# Side-chain replacements in a nanobody against a YCII-related domain-containing protein

Target, a YCII-related domain-containing protein from Actinomycetes: MYFVATGTITHPDEIGPHMPEEIRVLDELREQGVVKEVFRLAVGSGVINILEAGSLEEARAHLGRLPFVALGFMNFEYAEVARLQPSRDR

Starting nanobody, numbered sequentially rather than by an antibody scheme: QVQLQESGGGLVQSGGSLRLSCAASRNILIFSTTGWYRQAPGNQRELVASITSGGSTNYVDSVKGRFTISRDIAENTVYLQMNSLNPEDTAVYYCKGLLENIYTNIDYWGKGTQVTVSS

Predicted structure:
Amino acid sequence: MYFVATGTITHPDEIGPHMPEEIRVLDELREQGVVKEVFRLAVGSGVINILEAGSLEEARAHLGRLPFVALGFMNFEYAEVARLQPSRDR
Amino acid sequence: QVQLQESGGGLVQSGGSLRLSCAASRNILIFSTTGWYRQAPGNQRELVASITSGGSTNYVDSVKGRFTISRDIAENTVYLQMNSLNPEDTAVYYCKGLLENIYTNIDYWGKGTQVTVSS
């Protein structure tokens, strides 16, 4: 299953000390194939993840490992998505 | 939220000096870059001088040798020393802090302080 997870950062001026561990965990999630793509907003603060996971619960558990989520500095909203392909109805 | 407050503007004669201050409500090192911009009537806001969190400075060519950016980290304050002022330096001067990290790219602006250089 694929998900779009849209993250908002609530305290952008307080997250600096946690950034090294955030990067480490994000890299692990990318290596595990859970985070397929990650984008930040070009201006402002925020992140968009493309995820692959077995369920919404699993997706939340994976992103919950991020320090910013665990500490309450970042919250994700999730939408289940499907790749746009001609054979979807087969 | 972080606030920036400029002071030190005013009226000065050509050839004179002013020192601008920008006080931050939080540690200025949260910014990857802090700096001064200016805007004269009818013009776009332009960079004057900047300083990185690591202390590297940058200046627009028109102010090199005349203006000096510096900071007092303990006081959360950035300064712009302006020497040899001329009427072309007349503008509103704004302090800016760039909060930049893996998820964030936010400019914080002060309200500006007027500098007027008389001939």

All structures and binding outcomes here were predicted by computation, and none was measured.

## Round 1: R26K

Binder R26, in CDR1, lay against target D13 and formed a salt bridge with it. The predicted outcome of R26K for engagement of the target was an improvement. The lysine kept both interactions and added a salt bridge to target E14, so pairing with two acidic loop residues probably explained the gain. This variant became the parent sequence, the design on which further replacements were made.

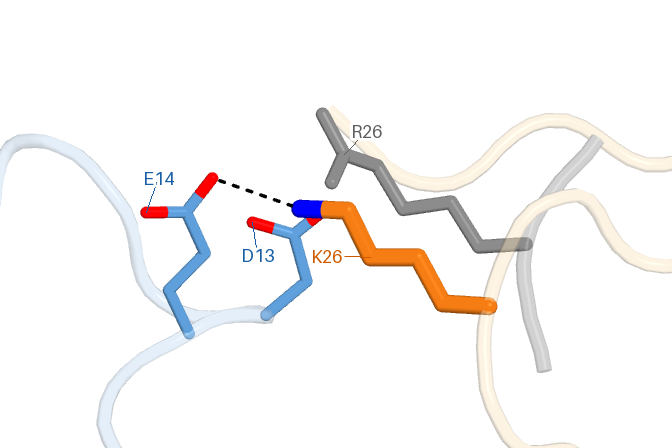
R26K beside target D13 and E14, with the old side chain gray, the new one orange and target residues blue. The close-ups each come from a single predicted structure, whose polar contacts are dashed; only those that persist from model to model count as bonds in the text.

## Round 2: N101Y

Binder N101, in CDR3, rested against M19 on a target helix. According to the prediction, the N101Y variant bound the target far worse than the parent sequence. No reliable binding arrangement emerged, so there were no new contacts to inspect. The ring may have been too bulky for this site, and N101 stayed.

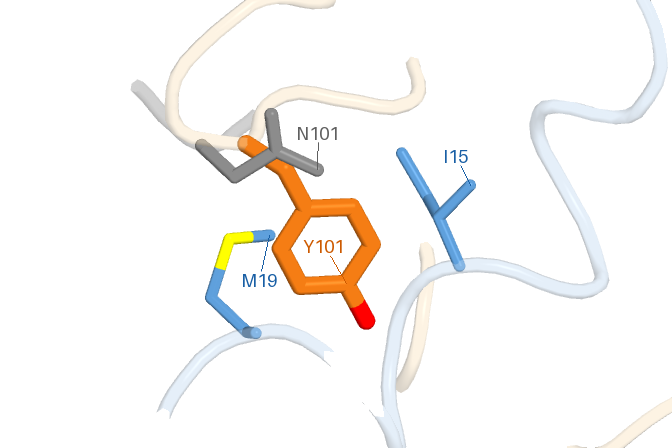
N101Y with target I15 and M19.

## Round 3: Y103F+I106H+Y108R

In CDR3, Y103 sat among target I9, E22, V47, F68 and M74 and hydrogen-bonded to E22. Binder I106 touched target P12 and G44, while Y108 only grazed P12 and D13. Carrying Y103F+I106H+Y108R, the binder was severely impaired in predicted binding, and the parent sequence stood. The complex could not be modelled with confidence, and this round alone could not separate the three effects.

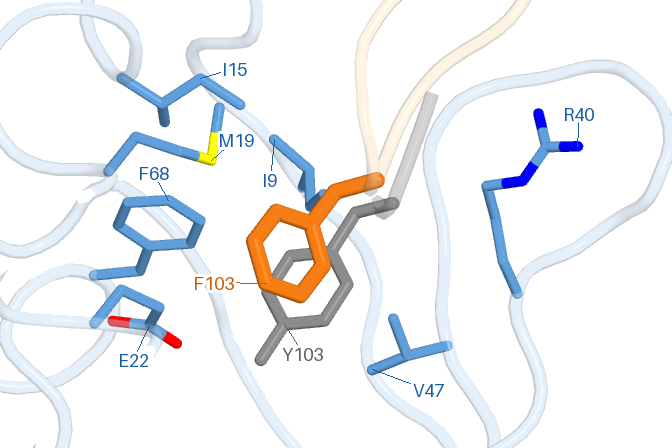
Y103F among target residues including I9, M19, E22 and F68.

## Round 4: I102Y+T104V+N105Y

In CDR3, I102 contacted target M19 and I23, T104 touched target S45, and N105 hydrogen-bonded to the target backbone at A42 and G44. The I102Y+T104V+N105Y replacements boosted predicted affinity and were carried forward.

Y102 kept both helix contacts and added a hydrogen bond to target R30, while V104 reached target P12 as well as S45. Y105 traded the A42 bond for packing against target V43 and preserved the backbone bond to G44. Added nonpolar contact plausibly outweighed the losses, which included a backbone bond from binder Y103 to target G46, although no single replacement could be credited.

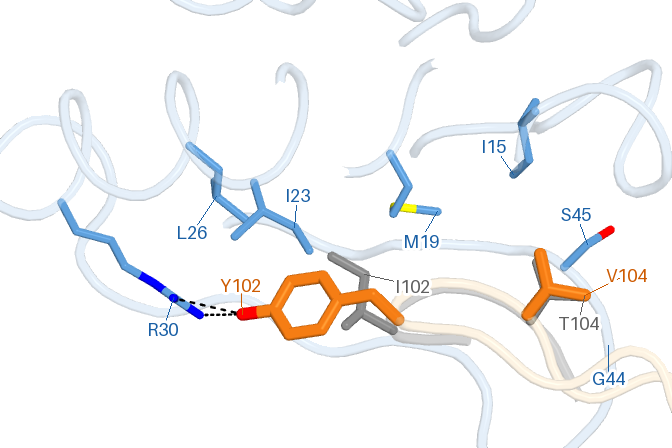
T104V and I102Y with target M19, I23, R30 and S45.

## Round 5: L99Q+Y102I+Y105G

Binder L99 leaned on target P12 and D13, Y102 engaged target M19, I23 and R30, and Y105 met target V43 and G44. In summary, L99Q+Y102I+Y105G was a large predicted setback and was dropped. The model offered no trustworthy placement. Removing two rings and a leucine may have cost too much nonpolar surface, and glycine may also have loosened the loop.

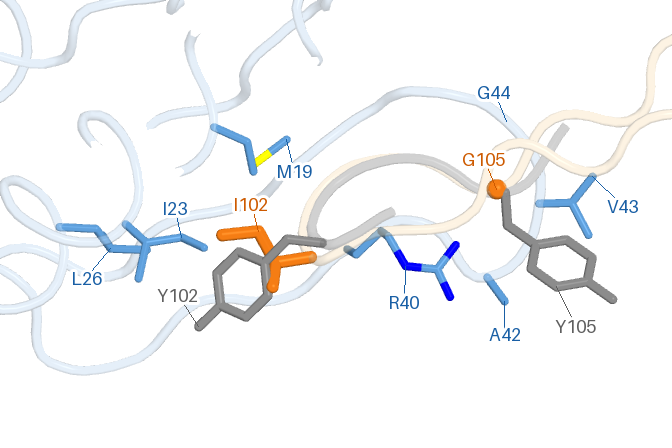
Y102I and Y105G with target M19, I23, V43 and G44.

## Round 6: Y103D

Binder Y103 occupied the largely hydrophobic patch around target I9, V47, F68 and M74, with a hydrogen bond to E22. The Y103D variant's predicted grip on the target was far looser than before, and the parent sequence was kept. No dependable complex was obtained. Aspartate probably failed to fill the patch while bringing a negative charge near target E22.

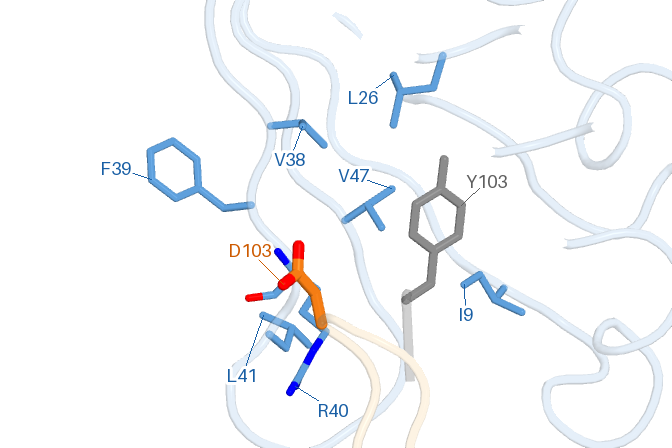
Y103D laid onto the earlier design's pose, with target I9, R40 and V47.

## Round 7: L99F+Y102R+Y105R

Binder L99 and Y105 touched target loops at P12 and D13 and at V43 and G44, respectively, while Y102 met target M19, I23 and R30. The computed outcome of L99F+Y102R+Y105R was a loss, so none was retained.

F99 and R105 kept their predecessors' contacts. R102 held target I23 and gained a backbone hydrogen bond with R40, but left M19 and R30. Despite extra packing elsewhere, three polar links vanished: binder V2 to target D13, K26 to E14, and Y103 to E22. Together these losses may have explained the decline.

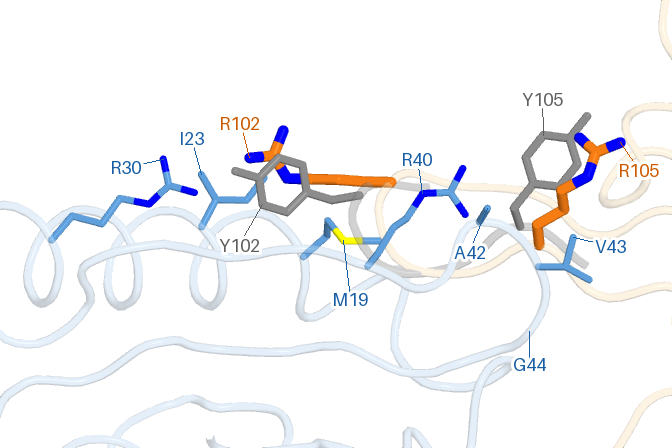
Y102R and Y105R with target I23, R30, R40 and V43.

## Round 8: Y105R

Binder Y105 lay against target V43 and shared a backbone hydrogen bond with G44. According to the prediction, the Y105R variant bound about as well as the parent sequence, which remained in place.

The backbone bond survived, but the V43 contact was lost, as was that of binder V104 with target P12. Binder E100 gained a salt bridge to target R40. A main-chain bond needs no particular side chain, which probably helped this position tolerate arginine.

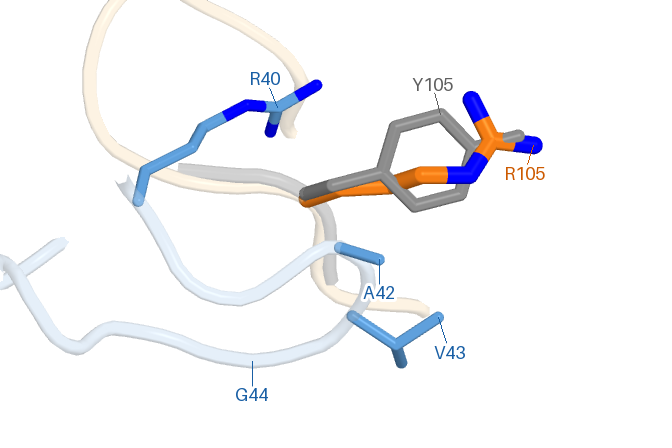
Y105R with target R40, A42, V43 and G44.

## Round 9: L99N+Y102R+V104I

Binder L99 contacted target P12 and D13, Y102 engaged target M19, I23 and R30, and V104 touched target P12 and S45. Carrying L99N+Y102R+V104I, the binder was impaired in modelled binding and was set aside.

I104 added target I9 and I15, but N99 merely brushed P12, and R102 again exchanged M19 and R30 for a backbone bond with R40. Binder V2 also let go of target D13, and K26 of E14. A weaker hold on this acidic loop may have outweighed the added packing.

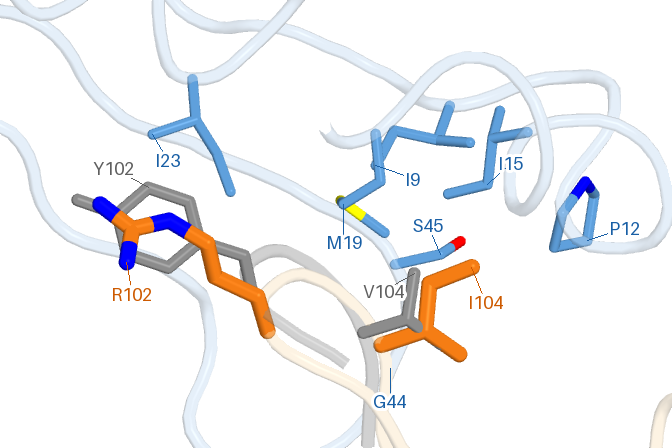
V104I and Y102R with target I9, P12, I15, I23 and S45.

## Round 10: N101F

Binder N101 had its small polar side chain against target M19. The N101F replacement greatly compromised predicted affinity and was discarded. As with tyrosine, no convincing bound structure appeared. Since rings with and without a hydroxyl fared alike, bulk was the likelier problem.

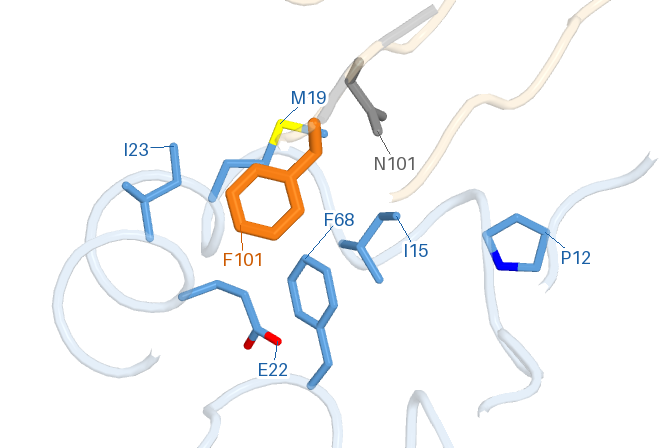
N101F with target residues including P12, I15 and M19.

## Round 11: N101A

Binder N101, the neighbor of target M19, was next shortened to alanine. The N101A variant's expected grip was looser than before, so asparagine stayed. A101 scarcely reached M19, although binder Y102 picked up target L26. With alanine apparently too small and the aromatics too large, the site seemed to suit an intermediate size, though asparagine's polarity may also have mattered.

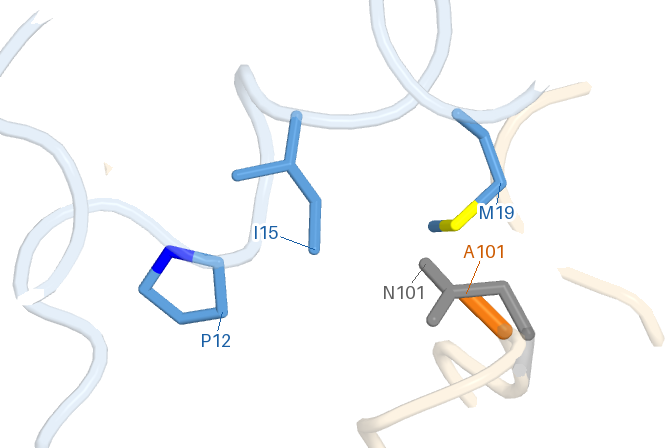
N101A with target P12, I15 and M19.

## Round 12: Y105R+I106V+Y108R

Binder Y105 met target V43 and G44, I106 touched target P12 and G44, and Y108 skimmed P12 and D13. In summary, Y105R+I106V+Y108R was predicted to be roughly neutral, and it was not adopted.

R105 kept both contacts, whereas V106 lost P12. R108 formed a salt bridge with target D13 just as binder K26 lost its hold on that residue, and smaller shifts ran along binder positions 102 to 104. One salt bridge seemed simply to have substituted for another.

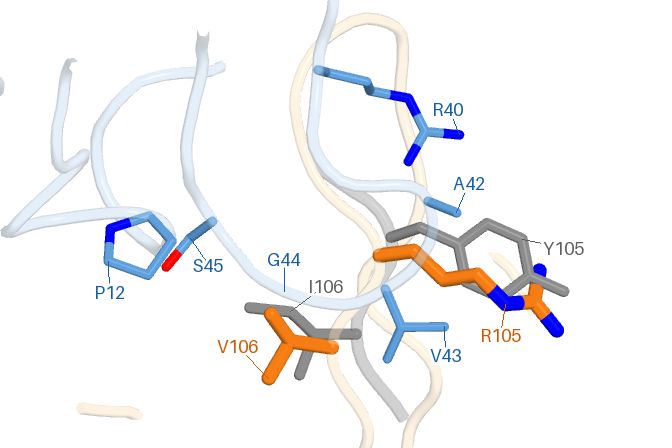
Y105R and I106V with target P12, V43, G44 and S45.

## Round 13: Y102W

Binder Y102 lay over target M19 and I23 and hydrogen-bonded to target R30. The predicted outcome of Y102W for engagement was a loss, and tyrosine was retained. Tryptophan preserved both hydrophobic contacts but lacked the R30 bond. A tyrosine hydroxyl can accept a hydrogen bond from arginine, whereas the indole NH is a donor, which probably accounted for the difference.

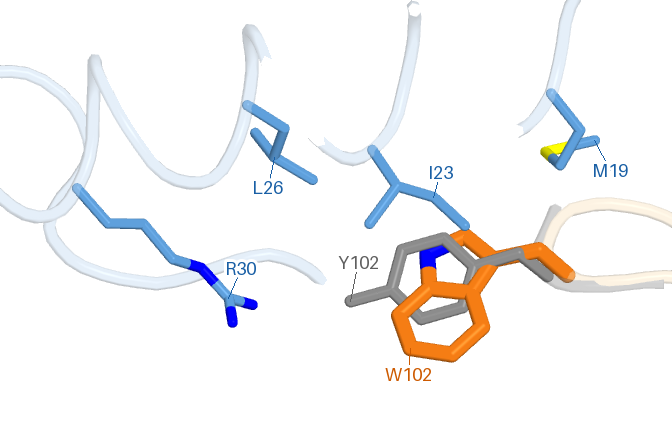
Y102W with target M19, I23, L26 and R30.

## Round 14: K26Y+Y103G+I106V

Binder K26 paired with target D13 and E14, Y103 filled the patch around target I9 and F68, and I106 touched target P12 and G44. According to the prediction, the K26Y+Y103G+I106V variant bound far worse than the parent sequence, which was kept. Its position on the target was uncertain. Losing both a positive charge and the central ring was a plausible cause, but their shares could not be separated.

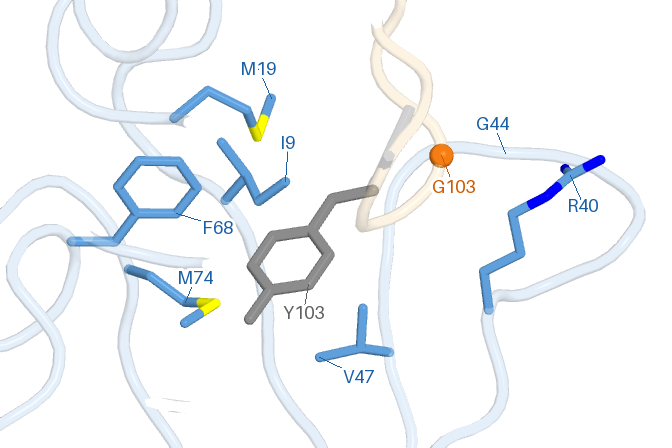
Y103G with target I9, V47, F68 and M74.

## Round 15: I30V+Y103H+Y108K

Binder I30, in CDR1, touched target D13, Y103 occupied the hydrophobic patch beside target E22, and Y108 made glancing contact with target P12 and D13. Carrying I30V+Y103H+Y108K, the binder was strongly impaired in computed binding and went no further. No credible complex was available to explain this. Histidine may have been too polar for the patch, although the other replacements could have contributed.

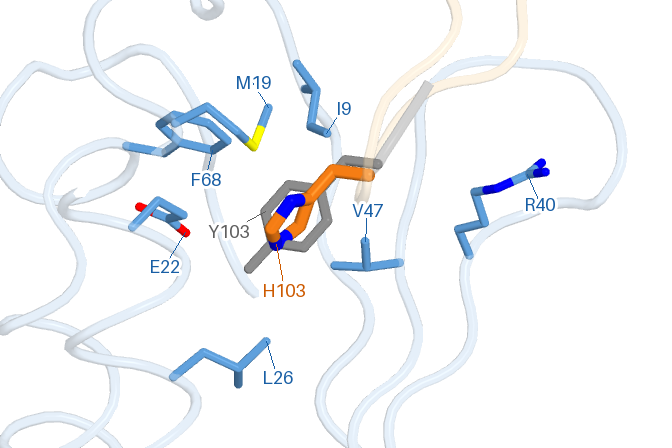
Y103H with target I9, E22, V47 and F68.

## Round 16: K26R+Y102I+V104T

Binder K26 bridged to target D13 and E14, Y102 engaged target M19, I23 and R30, and V104 touched target P12 and S45. The K26R+Y102I+V104T replacements, which restored three starting residues, compromised predicted affinity and were not kept.

R26 lacked the E14 bridge, and I102 gained target F68 but lost the R30 bond. T104 hydrogen-bonded to S45, and binder N101 and Y103 gained bonds to the target backbone. However, binder V2 lost its bond to target D13, and I106 its contact with P12. The new hydrogen bonds apparently did not repay what was surrendered.

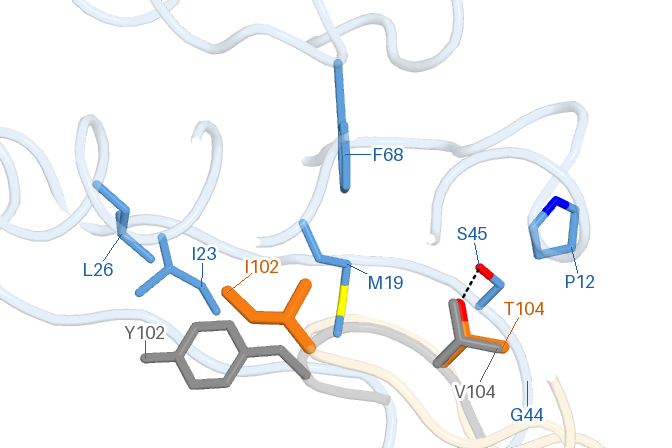
V104T and Y102I with target P12, M19, I23, S45 and F68.

## Round 17: L99D+Y102R+I106P

Binder L99 and I106 both touched target P12, along with D13 and G44 respectively, while Y102 met target M19, I23 and R30. The L99D+Y102R+I106P variant's modelled grip was much looser than before, leaving the parent sequence unchanged. The binder could not be placed reliably. Aspartate may have been repelled by target D13, and proline may have distorted CDR3.

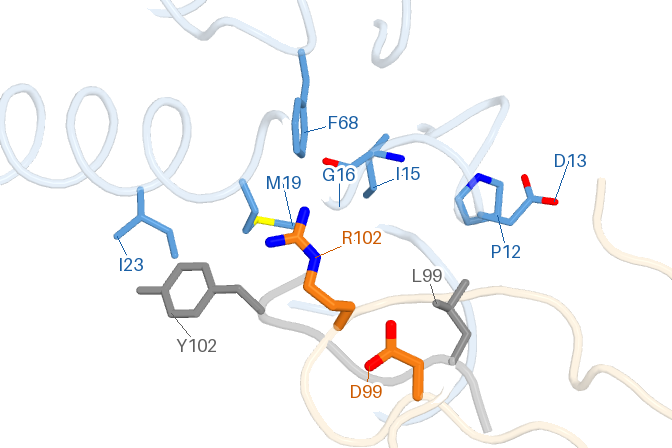
Y102R and L99D laid onto the earlier design's pose, with target P12, D13, M19 and I23.

## Round 18: Y103F

Binder Y103 contacted target I9, E22, V47, F68 and M74 and hydrogen-bonded to E22. In summary, Y103F was a predicted improvement, and it entered the parent sequence.

F103 gave up the hydrogen bond, V47 and M74, but kept I9, E22 and F68 and gained target M19 and I23. Binder Y102 left M19 and acquired a backbone bond with target R40. A wholly nonpolar ring probably settled better against the helix. The large loss in round 3 therefore seemed to have come from the accompanying replacements or the earlier sequence background.

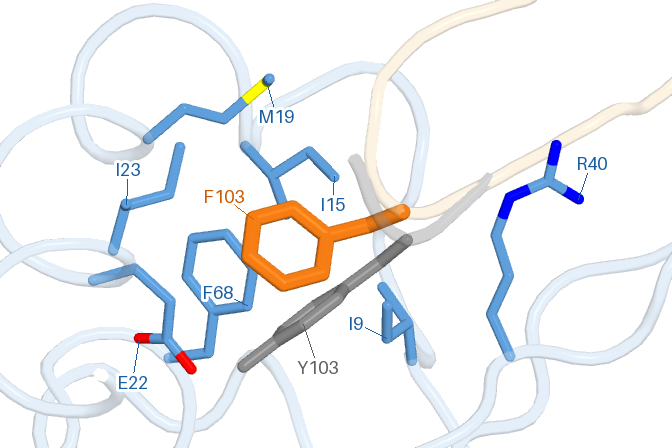
Y103F with target I9, M19, E22, I23 and F68.

## Round 19: I30S+Y102N+F103R

Binder I30 touched target D13, Y102 met target I23 and R40, and F103 nestled among target I9, M19, E22, I23 and F68. The predicted outcome of I30S+Y102N+F103R was a large loss, and the parent sequence stood. No well-defined complex resulted. All three replacements made contact residues more polar, and a charge in the hydrophobic patch was one likely cost.

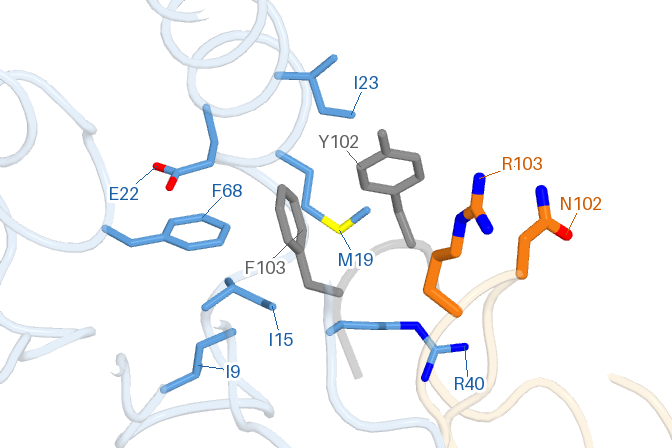
F103R and Y102N laid onto the earlier design's pose, with target I9, M19, I23 and F68.

## The final design

The best design overall carried R26K+I102Y+Y103F+T104V+N105Y: QVQLQESGGGLVQSGGSLRLSCAASKNILIFSTTGWYRQAPGNQRELVASITSGGSTNYVDSVKGRFTISRDIAENTVYLQMNSLNPEDTAVYYCKGLLENYFVYIDYWGKGTQVTVSS

It was predicted to bind far better than the starting nanobody, with moderate confidence in the modelled interface.

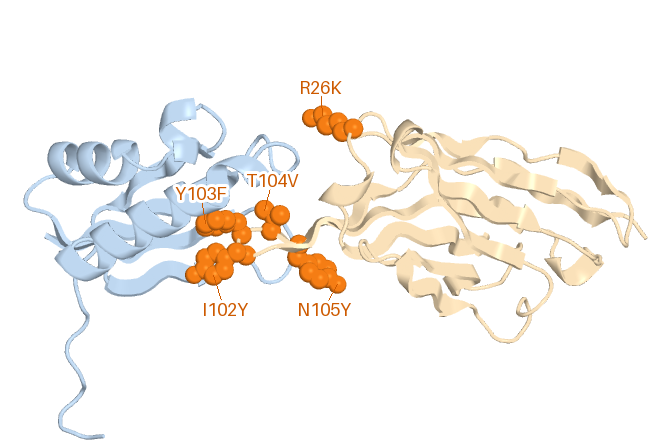
The whole final complex, with the target pale blue, the binder pale orange and side chains that differ from the start as orange spheres.

## What this target wanted from a binder

The predictions favored an interface carried by CDR3 and centered on a hydrophobic ring at binder position 103, best phenylalanine, against target I9, M19, I23 and F68. Beside it, they preferred asparagine at 101 and tyrosine over tryptophan at 102. Valine at 104 and tyrosine at 105 arrived only as part of a successful combination, and 105, bonded through its backbone to target G44, also tolerated arginine.

At the target loop from P12 to E14, the predictions favored lysine at binder position 26, within reach of both acidic residues. Nonpolar binder residues V2, I30, L99 and I106 lined this loop, although none was tested alone.

The predictions argued against aromatics or alanine at 101 and against aspartate at 103. They also disfavored every combination that replaced L99 or put glycine, histidine or arginine at 103.